An aspartate sits on a short strand of this target, with more acidic residues and a phenylalanine-bearing loop nearby. The target is a bacterial polymerase nucleotidyl transferase domain-containing protein, and the binder is a nanobody, numbered here sequentially along its chain. Nothing was measured at the bench: every structure and outcome below was computed.

Target: MKRDEVLAIVAKHQGELQAMGVKSLALFGSVARDEAKPDSDVDFLVEFDDRPIGLFDVSRVRLYLEDVLGCSVDMGSPDSLKPYLRDRVLKEAICAF

Starting nanobody: EVQLVESGGGLVQPGGSLRLSCTTSTSFFSIRRMGWYRQAPGKQRELVASIHIRRGANYADSMKGRFTISRDNARNTVFLEMNNLTTEDTAVYYCNAEPRSFLEGDKEYWGQGTQVTVSS

Modelled complex:
Amino acid sequence: MKRDEVLAIVAKHQGELQAMGVKSLALFGSVARDEAKPDSDVDFLVEFDDRPIGLFDVSRVRLYLEDVLGCSVDMGSPDSLKPYLRDRVLKEAICAF
Amino acid sequence: EVQLVESGGGLVQPGGSLRLSCTTSTSFFSIRRMGWYRQAPGKQRELVASIHIRRGANYADSMKGRFTISRDNARNTVFLEMNNLTTEDTAVYYCNAEPRSFLEGDKEYWGQGTQVTVSS
């Protein structure tokens, strides 16, 4: 899936994502670089609102994104990035919202 | 760092079967895709099969129906069951792991390879 297609779909569904507690969502990885293969995962950096967020909430958001995008999704917080990856990932990241 | 240990290769007669194993040093929850590749003498390394942690398996067209990839999450092990082997399947078989981008970026890890020889 191409970068701009992913960003457009995510923007269209921003309201639903925010209702599930997503504060911000940024695209990174091979899709963000327009280097994705047909079977590539779509990688997102996600930040949630300050409300308590459990494992079911995270899985719900991931499954929702997989449903609307039609491909595998991986997501995590910027804080889960290893320090040596952080600068590279943040430079390529593209905010969807 | 992910370490991969392959086993199960060897000599087998045409029509025979082998089961290759690859054990990872890290939890499968840290790895999004594992796969098997092979390289015959004088040829380029080619995909045989891959398996996504949350999705299904994918097979090269030439392996369809003869090879099966599977996994044991509790033992952090992926398997390749190879049936109806021919001399054209003779190659070094390599295990490959692709960690989640959050953990290793775009890095892929490779095992040392295990030799499969199909000969009369």
């Amino acid at each position: 899936m191409k970068r701009d297609e992913v960003l457009a779909i995510v923007a269209k569904h921003q309201g639903e994502l925010q209702a599930m507690g997503v504060k911000s969502l940024a695209l990174f990885g091979s899709v963000a670089r327009d280097e994705a293969k047909p079977d590539s995962d779509v990688d997102f950096l996600v930040e949630f609102d300050d409300r308590p967020i459990g494992l079911f909430d995270v899985s719900r958001v991931r499954l929702y994104l997989e449903d609307v995008l039609g491909c595998s999704v991986d997501m995590g917080s910027p804080d889960s990035l290893k320090p040596y990856l952080r600068d590279r990932v943040l430079k390529e990241a593209i905010c969807a919202f | 760092e992910v370490q991969l240990v392959e086993s199960g290769g060897g000599l087998v007669q045409p029509g025979g079967s082998l089961r290759l194993s690859c054990t990872t040093s890290t939890s499968f929850f840290s790895i999004r895709r594992m796969g098997w590749y092979r390289q015959a003498p004088g040829k380029q390394r080619e995909l045989v099969a891959s398996i996504h942690i949350r999705r299904g398996a994918n097979y090269a067209d030439s392996m369809k129906g003869r090879f099966t990839i599977s996994r044991d999450n509790a033992r952090n092990t992926v398997f390749l069951e190879m049936n109806n082997l021919t001399t054209e399947d003779t190659a070094v078989y390599y295990c490959n792991a692709e960690p989640r981008s959050f953990l290793e970026g775009d890095k892929e890890y490779w095992g040392q390879g295990t030799q499969v020889t199909v000969s009369s």

The starting design, the current lead at the outset, could not be placed on the target with confidence, so its residues had no reliable contacts.

The first variant made R54Y and R55A in the nanobody's CDR2 loop. Together they were predicted to weaken binding. Losing positive charge may be costly near an acidic surface, but without a dependable pose that was only a guess.

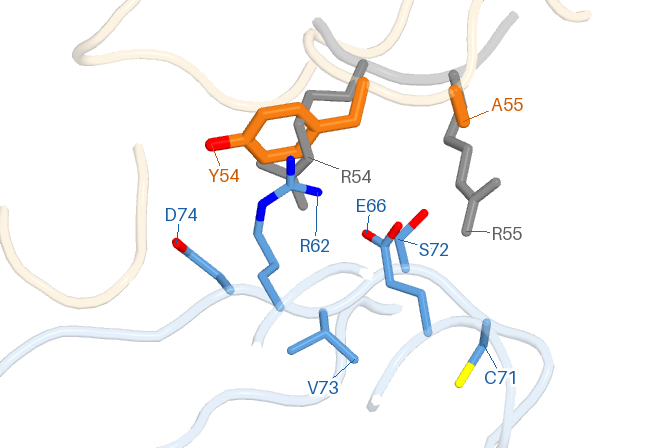
R54Y and R55A near target R62 and E66, with old side chains gray, new ones orange and target residues blue. Only one of the repeated predictions is pictured each time, with dashes for its possible hydrogen bonds; only those that persist from model to model count as bonds in the text.

Next came R55T in CDR2, with S101D and L103A in CDR3. Predicted binding stayed about the same, and the placement remained uncertain. The edits were not kept.

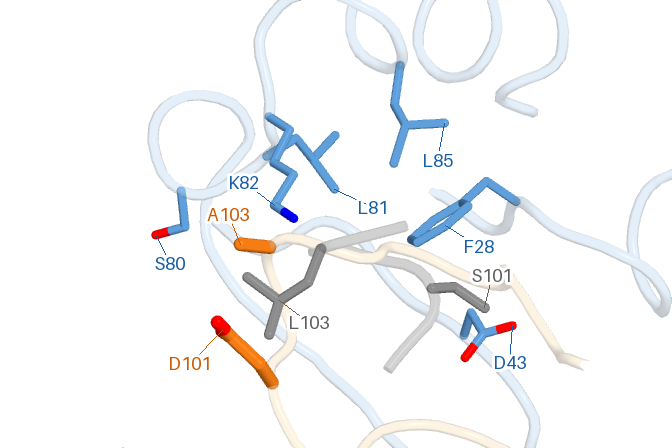
L103A and S101D near target F28, D43 and K82.

F102H put a smaller, more polar ring into CDR3. This single edit was predicted to weaken binding. No clear pose emerged, though the result suggested that a hydrophobic side chain suited the position.

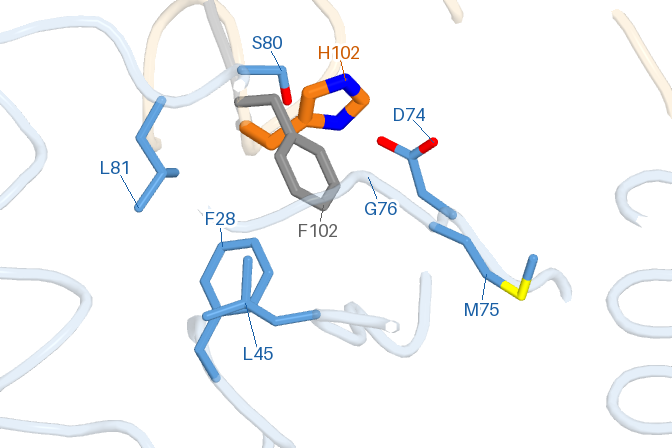
F102H near target F28, L45 and L81.

Another variant combined R55F in CDR2 with F102I and D106R in CDR3, moving an aromatic ring and a positive charge between the loops. Weaker binding was predicted, with no trustworthy contacts to explain it.

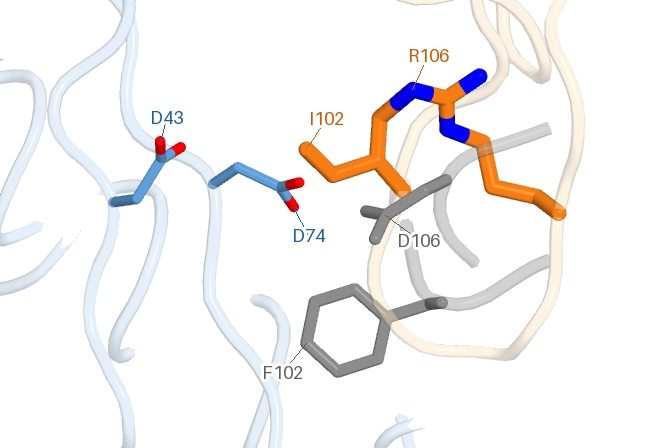
F102I and D106R near target D43 and D74, with the old binder laid onto the new pose.

R32K in CDR1 was then tried with R100N and S101R, which shifted an arginine along CDR3. The set was predicted to weaken binding, and the nanobody still had no definite position.

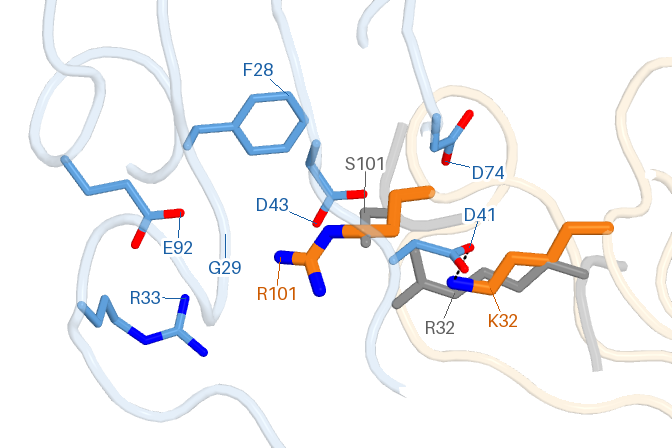
S101R and R32K near target F28, D41 and D43.

R32K appeared again beside R33F, replacing both of CDR1's arginines. Predicted binding weakened. The lost charge could have mattered, but no reliable structure supported that reading.

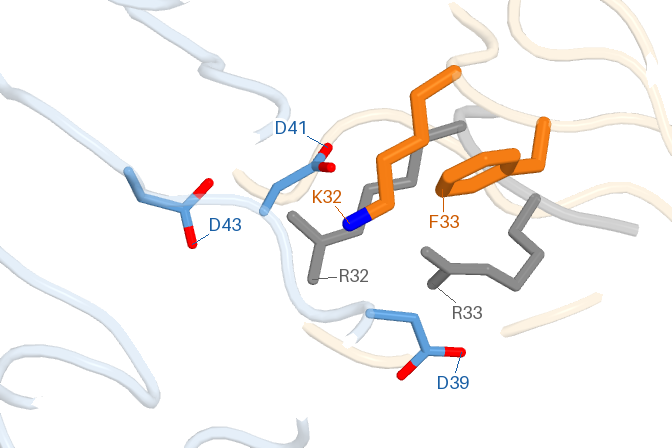
R33F and R32K near target D39, D41 and D43.

R100I, L103M and D106Q stripped charges of both signs from CDR3. This variant was also predicted to weaken binding, again without an interpretable interface.

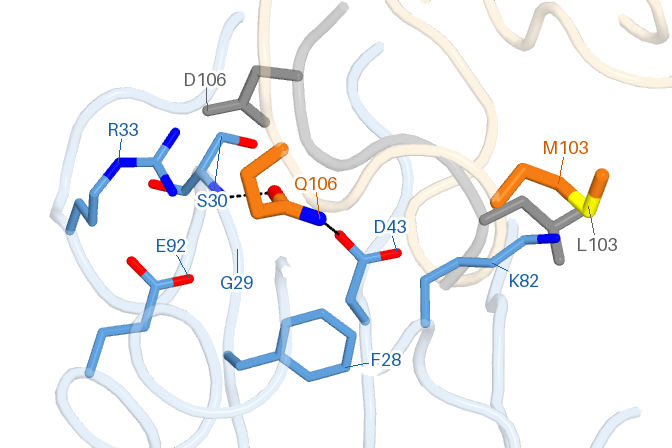
D106Q and L103M near target F28, R33 and K82.

I31L changed only the branching of a hydrophobic side chain in CDR1. It left predicted binding essentially unchanged and the pose unresolved, so the starting design remained the current lead.

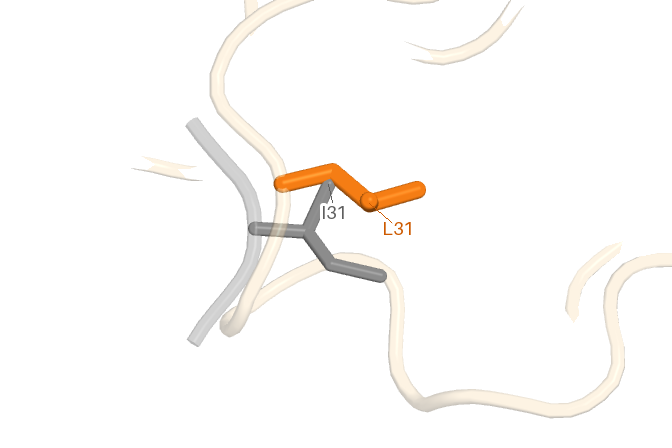
I31L, with no target residue close enough to be drawn.

The following variant joined I31L to R100S and G105D in CDR3. It was predicted to strengthen binding and became the current lead, now with a credible pose. S100 hydrogen-bonded to the target's strand aspartate, D74, while D105 lay against target L85 and R88, forming a salt bridge with the arginine. L31 made no consistent contact and had done little alone, which pointed toward the CDR3 edits. A small serine may let the loop approach D74 where an arginine would crowd it.

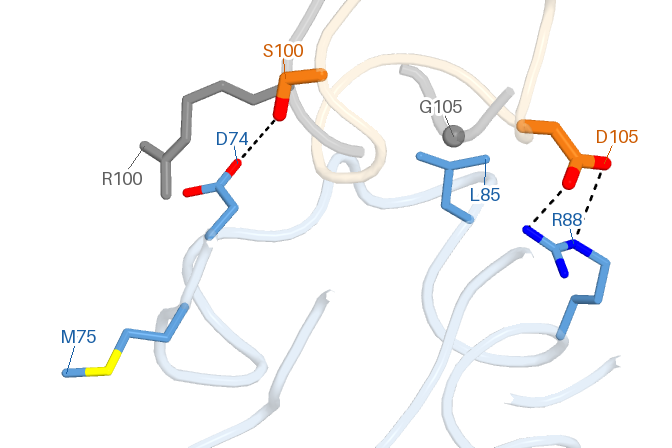
G105D and R100S near target D74, L85 and R88.

S101D and E104K both altered CDR3. S101 had rested against target F28 and hydrogen-bonded to D43, whereas E104 only grazed Y84 and L85. The pair was predicted to weaken binding sharply, and the pose was lost. An aspartate facing D43 would plausibly be repelled, though E104K may have contributed. S101D had shown no such cost earlier, perhaps because there was no settled interface to disrupt.

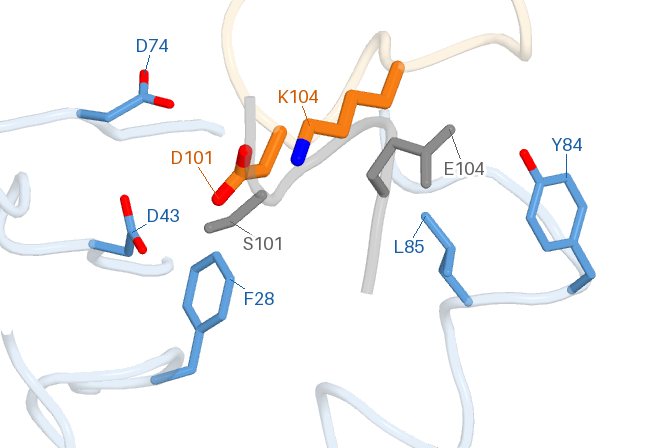
S101D and E104K near target F28, D43 and Y84.

L31F in CDR1 came with H52R and I53S in CDR2. Only H52 had steadily engaged the target, hydrogen-bonding to D41 and touching S72. Predicted binding became far weaker, with no convincing placement left. Arginine may have been too long for the histidine's space, or the other edits may have reshaped the loops.

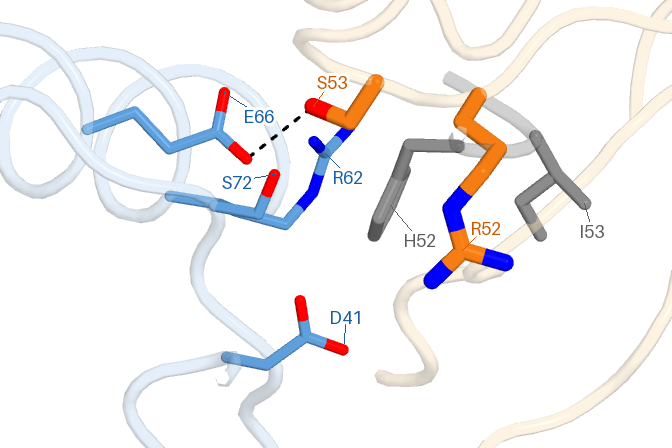
H52R and I53S near target D41, E66 and S72.

R55F and N58K in CDR2 were then combined with E98S in CDR3. R55 had formed a salt bridge with target E66, contacted C71 and hydrogen-bonded to S72. N58 had only brushed D39, and E98 had no regular partner. The trio was predicted to strengthen binding and became the current lead.

F55 lay across E66, C71 and S72, K58 hydrogen-bonded to the backbone of target P38, and S98 still made no steady contact. Elsewhere, the nanobody's R32 shifted from D41 and D43 toward D74 and the backbone of V73, its Y37 gained a hydrogen bond to D39, and its R54 lost a salt bridge to E66. A more positive nanobody may suit this acidic site, but no single edit could be credited.

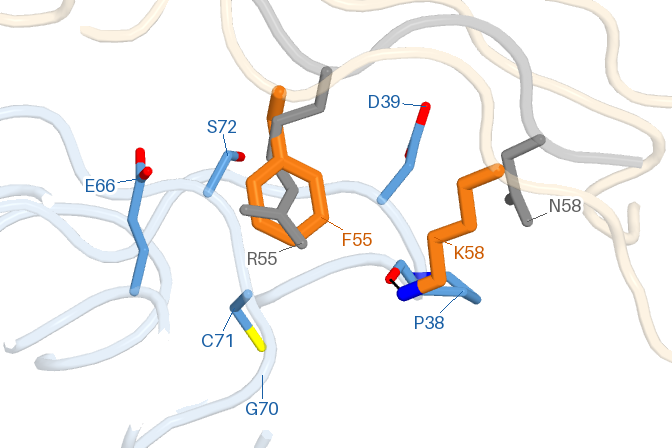
R55F and N58K near target P38, D39 and E66.

S50Q and F55V replaced CDR2 residues that had sat against target D39 and the E66, C71 and S72 patch, respectively. They were predicted to weaken binding, and the pose became uncertain. Glutamine may have crowded D39, or valine may have been too short to cover the patch.

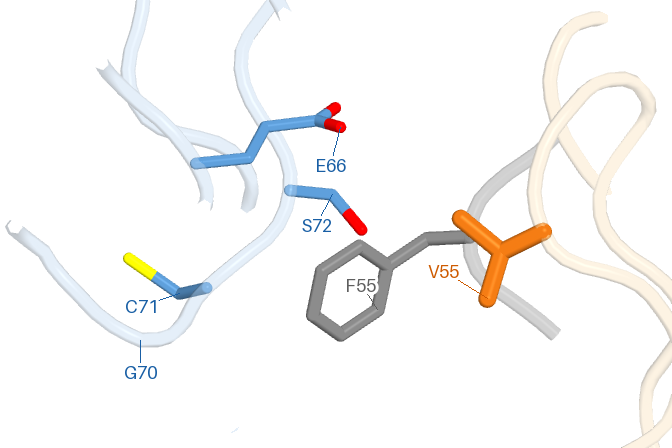
F55V near target E66, C71 and S72.

F55R alone restored the original arginine where the ring had covered target E66, C71 and S72. Binding was predicted to weaken. The arginine regained its salt bridge with E66 but no longer touched C71, so in this setting broad coverage may have been worth more than the charge pair.

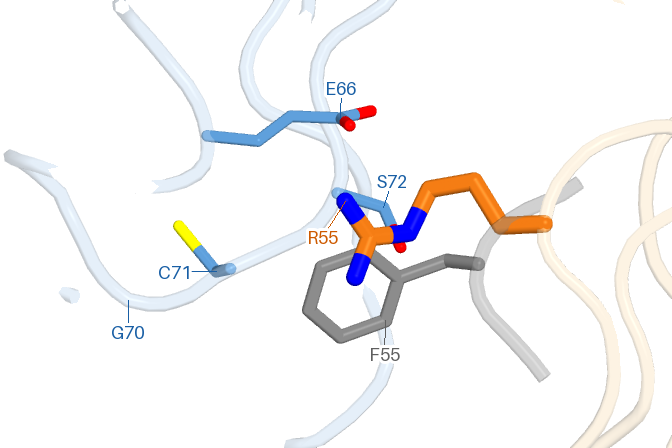
F55R near target E66, C71 and S72.

D105G was another reversion, removing the CDR3 aspartate that touched target L85 and paired with R88. It was predicted to strengthen binding, giving a new current lead. Glycine only skimmed those residues, so contacts did not explain the gain. Extra backbone freedom or less negative charge may have outweighed the salt bridge. In hindsight, this made R100S the likelier source of the earlier improvement.

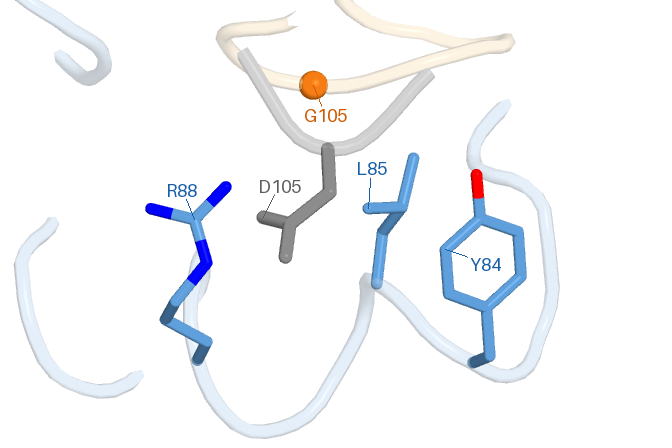
D105G near target Y84, L85 and R88.

F55R was then paired with S98K. F55 had been covering target E66, G70, C71 and S72, while S98 had no lasting contact. This variant was predicted to strengthen binding and became the current lead. R55 formed the salt bridge with E66 and this time kept contact with C71 as well as S72. The nanobody's R32 gained a hydrogen bond to S72 and its H52 settled against D39, while framework residues Y37 and L47 gave up some packing along the target's K37–D39 stretch.

K98 made no steady contact, but it may have helped through longer-range attraction to the acidic site. Since F55R alone had been unfavorable before D105G, the value of arginine here seemed to depend on its surroundings.

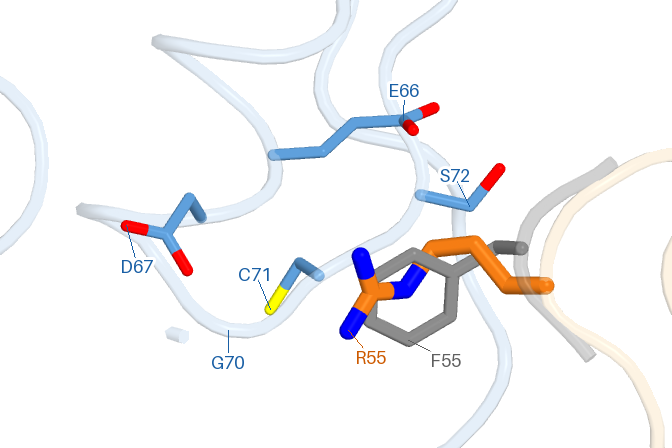
F55R near target E66, C71 and S72.

That variant was the best overall, carrying I31L, N58K, E98K and R100S relative to the start. It was predicted to bind far more strongly than the starting design, although its modelled interface was only moderately confident.

Final nanobody: EVQLVESGGGLVQPGGSLRLSCTTSTSFFSLRRMGWYRQAPGKQRELVASIHIRRGAKYADSMKGRFTISRDNARNTVFLEMNNLTTEDTAVYYCNAKPSSFLEGDKEYWGQGTQVTVSS

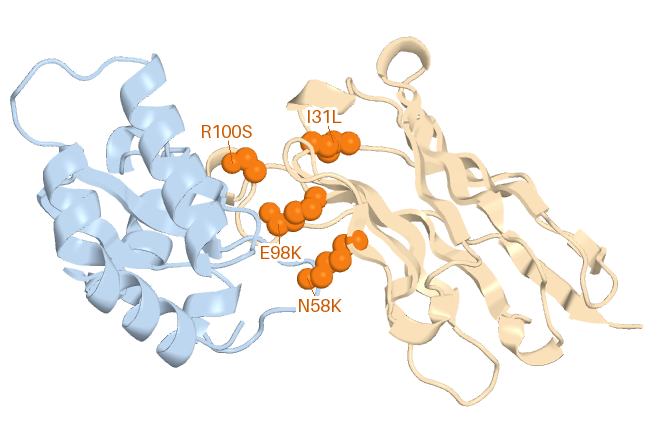
The whole final complex, with the target pale blue, the binder pale orange and side chains that differ from the start as orange spheres.

The predictions favor a binder that meets the target's aspartates with positive charges and hydrogen-bonding groups. In the nanobody, R32 paired with D41 and D74, and R33, Y37, S50 and H52 gathered around D39. Small polar residues suited positions 100 and 101, where serines bonded to D74 and D43. Position 102 favored a large hydrophobic ring, which nestled among target F28, L45, M75 and L81. Position 55 appeared to need enough reach to cover E66, C71 and S72, with either phenylalanine or arginine depending on context. Lysine fitted at 58, by the P38 backbone, and at 98, while the nanobody's acidic D106 and E108 met the target's R33 and K37.

The predictions argue against histidine at 102 and aspartate at 105. More tentatively, because those edits came in groups, they discourage an acid at 101, longer side chains at 50 and 52, and replacing the CDR1 arginines. They also suggest that a salt bridge alone is not enough reason to keep a residue.